# Reshaping an antibody against human beta-nerve growth factor

Our starting design is an antibody Fv whose heavy and light variable domains sit against the strands of human beta-nerve growth factor.

Target sequence: SSSHPIFHRGEFSVCDSVSVWVGDKTTATDIKGKEVMVLGEVNINNSVFKQYFFETKCRDPNPVDSGCRGIDSKHWNSYCTTTHTFVKALTMDGKQAAWRFIRIDTACVCVLSRKAVRRA

Starting design: VH: QVQLQQSGPRLVRPSQTLSLTCAISGDSISGSIAAWSWIRQSPSRGLEWLGRTSSFGSDGNKYAVSVESRITVNPDTSRNQFTLQLNSVTPEDTALYYCARGILLAQVPLPADYWGQGTLVTVSS VL: QSALTQPASVSGSPGQSITISCTGTSSDIGGFVIVHWYQQHPDKAPKVLLYENSKRASGVSSRFSGSKSGNTASLTISGLQAEDQADYHCQSFTSDFKVVFGGGTKLTVL

Structure prediction before any mutation:
Amino acid sequence: SSSHPIFHRGEFSVCDSVSVWVGDKTTATDIKGKEVMVLGEVNINNSVFKQYFFETKCRDPNPVDSGCRGIDSKHWNSYCTTTHTFVKALTMDGKQAAWRFIRIDTACVCVLSRKAVRRA
Amino acid sequence: QVQLQQSGPRLVRPSQTLSLTCAISGDSISGSIAAWSWIRQSPSRGLEWLGRTSSFGSDGNKYAVSVESRITVNPDTSRNQFTLQLNSVTPEDTALYYCARGILLAQVPLPADYWGQGTLVTVSS
Amino acid sequence: QSALTQPASVSGSPGQSITISCTGTSSDIGGFVIVHWYQQHPDKAPKVLLYENSKRASGVSSRFSGSKSGNTASLTISGLQAEDQADYHCQSFTSDFKVVFGGGTKLTVL
């Protein structure tokens, strides 16, 4: 299932995110940018464990028409974007299993850029 | 077979630092997915995970919020052991302390499958 | 308090079935997807009983079973025996993968 951030009264998020537990990942991009297979189960000491990942991504790059919520749209372009982190996971390169860092979605953040100066 | 042997003092004065050592045999502290934890147990709090050290890069050391300002868990690869240092102890830190080995699979802590013998530490003046 | 709530004690008679609950009480518990269970006899370290909600550790009797529904995990012991008298602990973790234990349940076999 997915979860949503908890807010105190009167606070709003600048970007909306969704978090999910992923227990059925089959492919991922490693730290070198190569696509690798992800093993669904791992044997450790005669016990079988699933590989689970907790991923957080943006629900919508533009929660309001102008981009991120709460940004002065007269002076800023804005949009929400998913950021990544790397976790060590058991992967397969076609022949052998190996522990590799793979990219997973970790947060949703607002990116700002200044609008061009308008002529008078 | 993996075995964890604890050592350290059983009586510590308030405000001092509690230091415990866990020696590992049958496995290497630098294992690629192993996590080495300290867990304590008291009648009032039950089992309480304090923190871990791991060789998993970005996971590094993690500590329970309740003790994070006072705790350090240090690996010692040359002696194949790890230590607990808990600063500024109070009588509320009186507990049975265990070291334990678990596994981090990707990010997920698996159950601790090897435990030390336990060290009952009393914090008292 | 613990973010995982267990009853403080449960009792049953030999041959009965009993159930011990473990309920997630904080949004910080990482979706409460995965729960492990430990059995602890007096003067001994906890021992893994069930992992990943319902899988039995090696050597654990089929009398022990686990399930999870919503924010509550359950450990059921059928055919209760005297040696089942022990403390039982559930474990999960926070969204940043710190370990959390339940408060523990003392099972008395009457």
């Amino acid at each position: 299932s997915s979860s949503h951030p908890i807010f105190h009264r009167g606070e709003f998020s600048v970007c909306d995110s969704v978090s999910v537990w992923v227990g059925d990942k089959t492919t991922a991009t490693d730290i070198k940018g190569k696509e690798v297979m992800v093993l669904g189960e791992v044997n450790i000491n005669n016990s079988v464990f699933k590989q689970y990942f907790f991923e957080t991504k943006c629900r919508d790059p533009n929660p309001v028409d102008s981009g991120c919520r709460g940004i002065d749209s007269k002076h800023w372009n804005s949009y929400c974007t998913t950021t990544h982190t790397f976790v060590k996971a058991l992967t397969m390169d076609g022949k052998q299993a190996a522990w590799r860092f793979i990219r997973i979605d970790t947060a949703c953040v607002c990116v700002l850029s200044r609008k061009a100066v308008r002529r008078a | 077979q993996v075995q964890l042997q604890q050592s350290g003092p059983r009586l510590v004065r308030p405000s001092q630092t509690l230091s415990l050592t866990c020696a590992i045999s049958g496995d290497s502290i630098s294992g690629s997915i192993a996590a080495w934890s300290w867990i304590r147990q008291s009648p009032s709090r039950g089992l309480e995970w304090l923190g871990r050290t791991s060789s998993f890069g970005s996971d590094g050391n993690k500590y329970a919020v309740s003790v994070e300002s006072r705790i350090t868990v240090n690996p010692d690869t040359s002696r194949n052991q790890f230590t607990l240092q808990l600063n500024s102890v109070t009588p509320e830190d009186t507990a049975l302390y265990y070291c334990a080995r678990g596994i981090l699979l990707a990010q997920v802590p698996l159950p601790a499958d090897y435990w030390g013998q336990g060290t009952l530490v009393t914090v008292s003046s | 308090q613990s973010a995982l709530t267990q009853p403080a004690s449960v009792s049953g008679s030999p041959g009965q079935s009993i159930t011990i609950s473990c309920t997630g009480t904080s949004s910080d518990i990482g979706g409460f997807v995965i729960v492990h269970w430990y059995q602890q006899h007096p003067d001994k370290a906890p021992k893994v009983l069930l992992y990943e909600n319902s899988k039995r550790a090696s050597g654990v009797s089929s009398r022990f079973s686990g399930s999870k529904s919503g924010n509550t995990a359950s450990l059921t012991i059928s055919g209760l025996q005297a040696e089942d008298q022990a403390d039982y602990h559930c474990q999960s973790f926070t969204s940043d993968f710190k370990v959390v234990f339940g408060g523990g349940t003392k099972l008395t076999v009457l």

Binder residues carry H: or L: for the heavy or light chain, target residues have no prefix, and numbering is sequential along each chain. None of these binders has been made or assayed, so structures and outcomes alike are predictions.

CDR-H3 lies across a largely hydrophobic surface that includes I44, F49, Y52 and W99. CDR-H1 also reaches W99, and CDR-H2 meets K88. The light chain gathers around W21 and hydrogen-bonds to the backbone of V48 and K50. Each mutant is compared with the best so far, the working design.

## L:V33→G

L:V33 in CDR-L1 rests against W21. What is your verdict on glycine here: a help, a hindrance, or neither?

A hindrance to predicted binding, so we keep valine. Glycine makes no lasting contact, and the backbone hydrogen bond from L:G30 to W21 disappears. L:F32 now meets W21 and Y52, apparently without making up the loss.

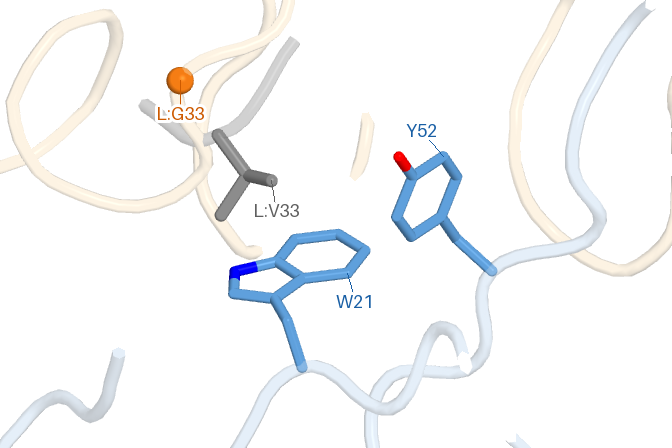
L:V33→G near W21 and Y52, with the old side chain gray, the new residue orange and target residues blue. Each close-up shows one of several predicted models, with close polar atoms joined by dashes; the text goes by what most predictions agree on, which may be fewer bonds.

## H:S32→E and L:V33→G

Now pair that removal of valine from W21 with glutamate at H:S32, which grazes K88 and W99 from CDR-H1. We need a binder at least as good as the working design. Does this clear the bar?

Yes, it is predicted to match it, though a tie is not carried forward. H:E32 forms a salt bridge with K88 and lies against W99. Since glycine alone does worse, the glutamate probably offsets its cost.

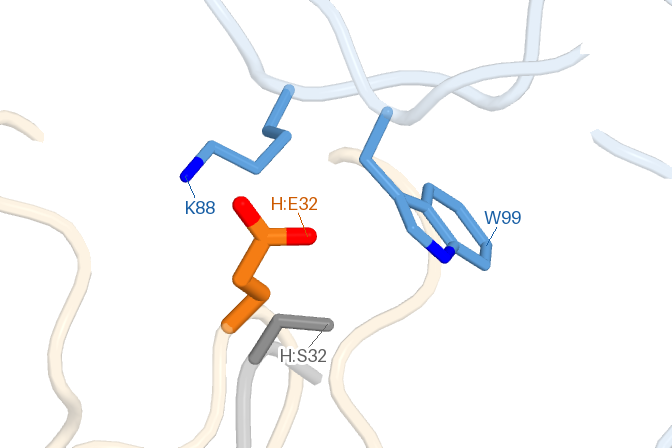
H:S32→E beside K88 and W99.

## H:I103→Y

H:I103 in CDR-H3 touches I44. Can you tell me whether tyrosine improves affinity?

Yes, predicted affinity improves, and this becomes the working design. Tyrosine still meets I44, while H:V108 leaves Y52. A broad ring may cover I44 better, but the contacts alone do not explain the gain.

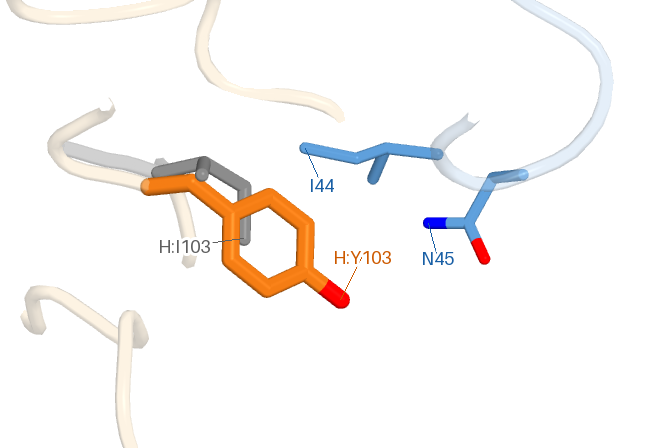
H:I103→Y beside I44 and N45.

## H:I33→Y and H:Q107→A

H:I33 in CDR-H1 leans on W99, and H:Q107 in CDR-H3 on V87. Does enlarging one and trimming the other help, hinder, or do neither?

It hinders modelled binding, and we discard the pair. Tyrosine reaches I44, L90 and W99, but alanine loses V87. H:L105 also leaves W99, and H:A106 loses the working design's backbone hydrogen bond with K88. Either change could be unsettling CDR-H3.

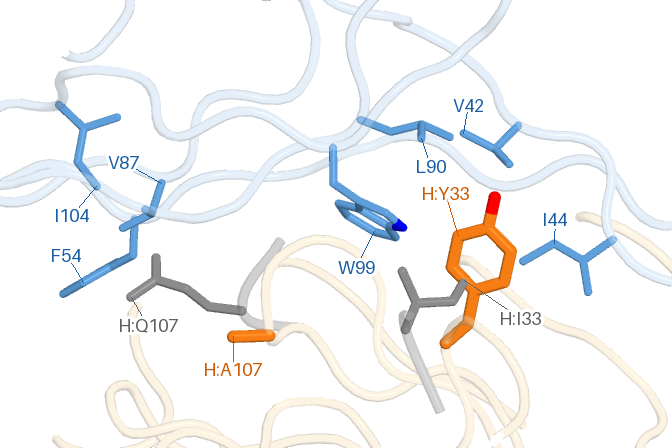
H:I33→Y and H:Q107→A among target residues including I44, V87, L90 and W99.

## H:A35→I and H:Y103→H

H:A35 in CDR-H1 has no stable target contact, while H:Y103 covers I44. With isoleucine and histidine there, is the binder at least as good?

Yes, the prediction is about level, and the working design stays. H:I35 finds no partner, and histidine keeps the I44 contact, suggesting that a smaller ring can serve. Contacts gained at K88 may balance losses elsewhere, including at F49 and W21.

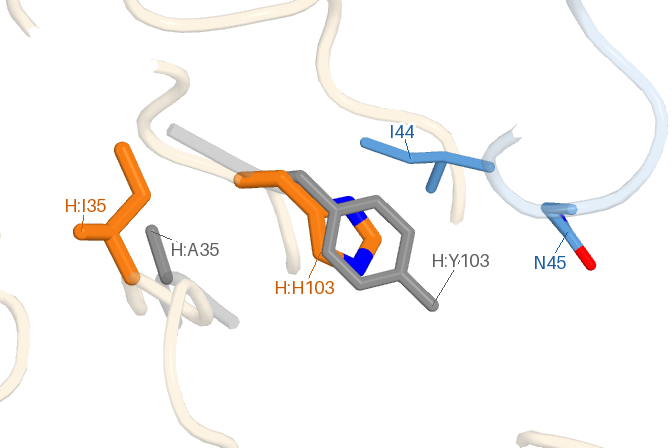
H:Y103→H and H:A35→I, shown with I44 and N45.

## H:I33→L and H:Q107→M

Return to H:I33 on W99 and H:Q107 on V87. Do leucine and methionine raise affinity?

No, computed affinity is steady, and neither is kept. Leucine, similar in size and greasiness to isoleucine, preserves the W99 contact. Methionine loses V87, and the bond from H:A106 to K88 goes too. A new hydrogen bond from H:S32 to W99 and added packing on Y52 may compensate.

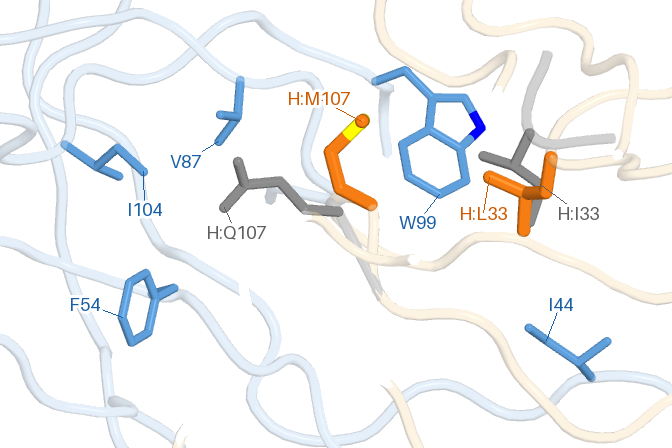
H:I33→L and H:Q107→M with I44, F54, V87 and W99.

## H:I33→L and H:L110→A

Take the same change beside W99, and shorten H:L110, which sits on F49 from CDR-H3. A help, a hindrance, or neither?

A hindrance, by prediction, so we set it aside. Both new residues keep their partners, but H:L105 loses Q51 and W99, and H:A106 loses its bond to K88. Leucine is tolerated in the previous pair, so suspicion falls on alanine giving the loop less support, though it is not tested alone.

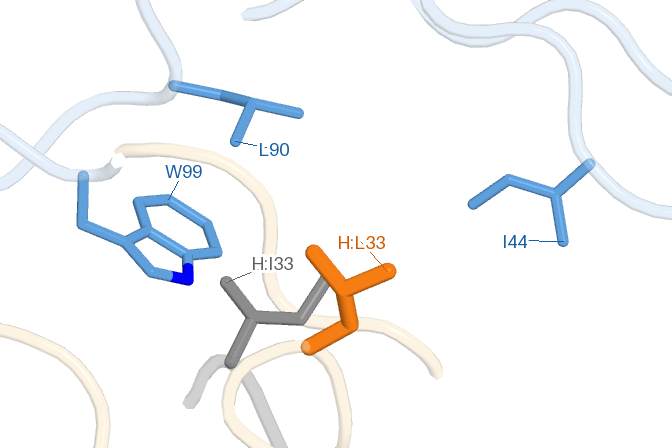
H:I33→L near I44, L90 and W99.

## L:N53→V and L:S95→T

Neither L:N53 in CDR-L2 nor L:S95 in CDR-L3 holds a steady target contact. Do valine and threonine meet the working design's standard?

Yes, and they slightly surpass it in predicted binding, so both are carried forward. L:T95 reaches F54, L:V53 stays unengaged, and H:V108 and L:V33 pick up Y52. Threonine's extra methyl plausibly suits the F54 ring, but we cannot divide the credit.

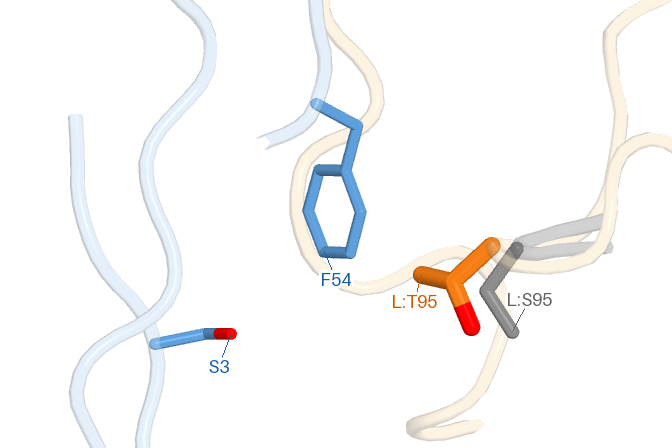
L:S95→T near S3 and F54.

## L:V33→G

In this working design, L:V33 touches both W21 and Y52. Would you say glycine improves affinity here?

No, predicted affinity holds steady, and valine stays. Glycine gives up both contacts, while the backbones of L:G31 and L:F32 hydrogen-bond to S1 and W21 respectively. The loop may be compensating, which suggests that the cost of losing valine depends on the surrounding design.

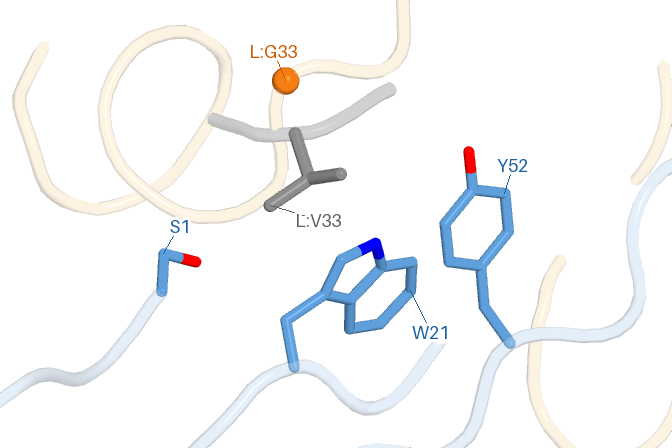
L:V33→G with S1, W21 and Y52.

## L:I34→Y

L:I34 in CDR-L1 lies against Y52. What is your verdict on tyrosine in its place?

A hindrance to computed binding, so isoleucine remains. Tyrosine still touches Y52, and new contacts even appear elsewhere, leaving the drop unexplained. Perhaps the larger ring fits this spot less comfortably.

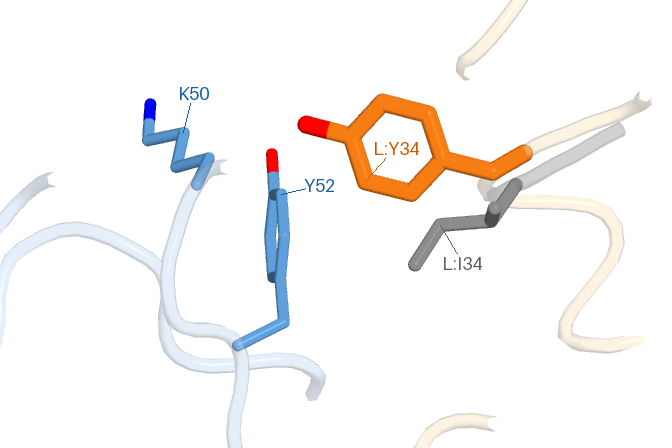
L:I34→Y beside K50 and Y52.

## H:G31→S and L:F32→N

H:G31 in CDR-H1 and L:F32 in CDR-L1 both lack a lasting target contact. Does a mutant with serine and asparagine clear our bar?

No, it is predicted to fall far short, and is dropped. Serine stays unengaged, and asparagine only brushes W21. H:Q107 gains contacts with F53 and F54, but other CDR-H3 residues lose theirs with K88, Y52 and F49. Glycine's backbone freedom or phenylalanine's bulk may help shape the binding loops.

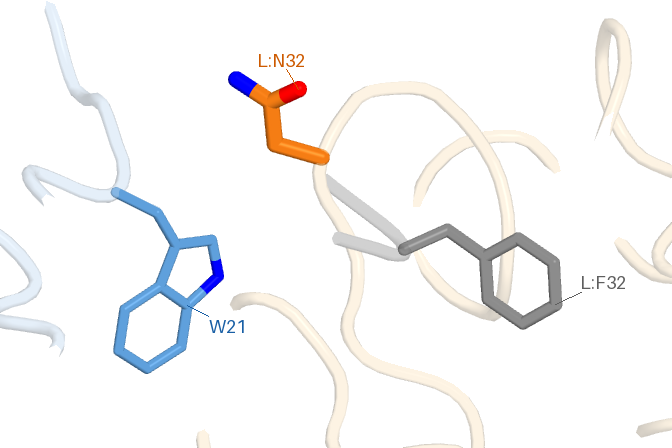
L:F32→N near W21, with the old binder laid onto the new pose.

## H:Y103→H and L:V33→G

H:Y103 rests on I44, and L:V33 on W21 and Y52. Do histidine and glycine together improve affinity?

No, expected affinity hardly moves, and we keep the working design. Histidine only skims I44 and N45, and glycine loses both partners. CDR-H1 gains packing against W99, I44 and K88, which may make up the difference.

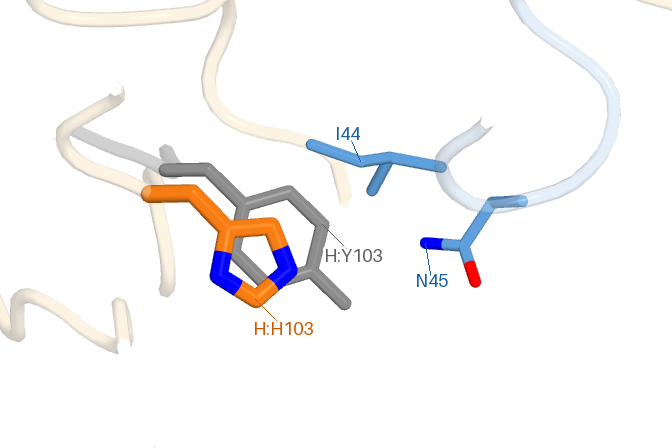
H:Y103→H beside I44 and N45.

## H:V108→N and L:T95→W

H:V108 in CDR-H3 touches W21 and Y52, while L:T95 touches F54. Are asparagine and tryptophan a help, a hindrance, or neither?

A large hindrance to predicted binding, and neither is kept. Asparagine stays on Y52 and hydrogen-bonds to the backbone of K50 and Y52, while tryptophan spans W21 and F54. Yet H:I33 and H:L105 both leave W99, and H:A106 loses its K88 bond. Added polarity or added bulk may shift the interface at a cost the new contacts cannot repay.

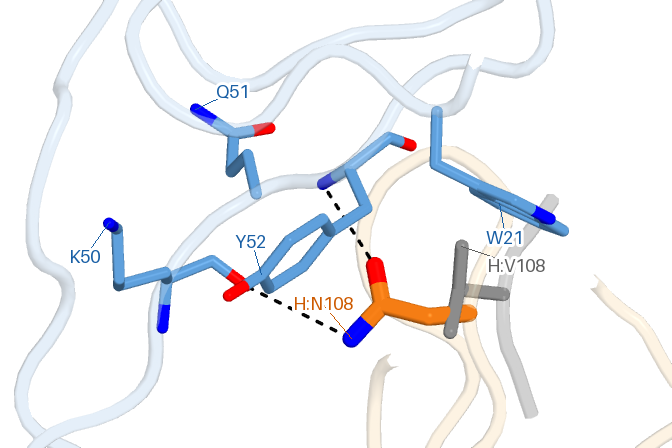
H:V108→N among W21, K50, Q51 and Y52.

## H:S32→E and H:L104→I

H:S32 lightly touches K88 and W99, and H:L104 in CDR-H3 has no steady target partner. Do glutamate and isoleucine give us a binder at least as good?

Yes, it surpasses the working design in predicted binding, and both changes are kept. H:E32 packs against K88 and W99 and forms a salt bridge with K88, while H:I104 remains unengaged. H:Y103 and H:D113 gain hydrogen bonds to N45, although H:V108 leaves Y52 and L:T95 leaves F54. The charge pair appears in both glutamate mutants and is a plausible contributor, but isoleucine may matter too.

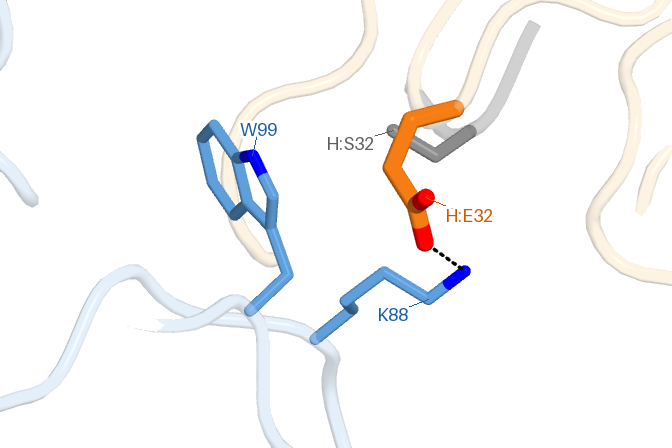
H:S32→E with K88 and W99.

## The resulting design

The best design overall carries H:S32→E, H:I103→Y, H:L104→I, L:N53→V and L:S95→T. It is predicted to bind far better than the start, with moderate confidence in the modelled interface.

Final design: VH: QVQLQQSGPRLVRPSQTLSLTCAISGDSISGEIAAWSWIRQSPSRGLEWLGRTSSFGSDGNKYAVSVESRITVNPDTSRNQFTLQLNSVTPEDTALYYCARGYILAQVPLPADYWGQGTLVTVSS VL: QSALTQPASVSGSPGQSITISCTGTSSDIGGFVIVHWYQQHPDKAPKVLLYEVSKRASGVSSRFSGSKSGNTASLTISGLQAEDQADYHCQSFTTDFKVVFGGGTKLTVL

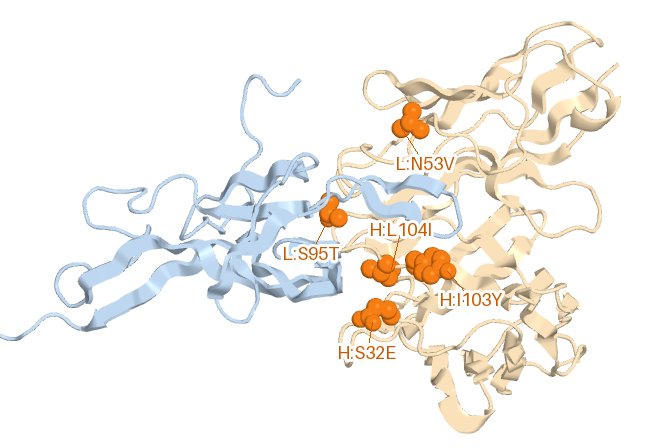
The whole final complex, with the target pale blue, the binder pale orange and side chains that differ from the start as orange spheres.

## What does this target want?

The predictions favor hydrophobic cover for its strands: H:I33 and H:L105 on W99, H:L110 and H:P111 on F49, and H:V108, L:F93 and L:F97 around W21. They favor a ring at H:103 against I44, and compact aliphatic residues at L:33 and L:34 beside Y52, though L:V33 is sometimes dispensable.

Around that packing, they favor an acidic side chain at H:32 facing K88, along with hydrogen bonds to N45 and to the backbone of V48, K50 and K88.

They disfavor tyrosine at L:34 and combinations that pull H:L105 off W99. Paired changes also counsel caution about shrinking H:L110, making H:108 polar while placing tryptophan at L:95, or replacing H:G31 and L:F32 together, even though neither holds the target directly.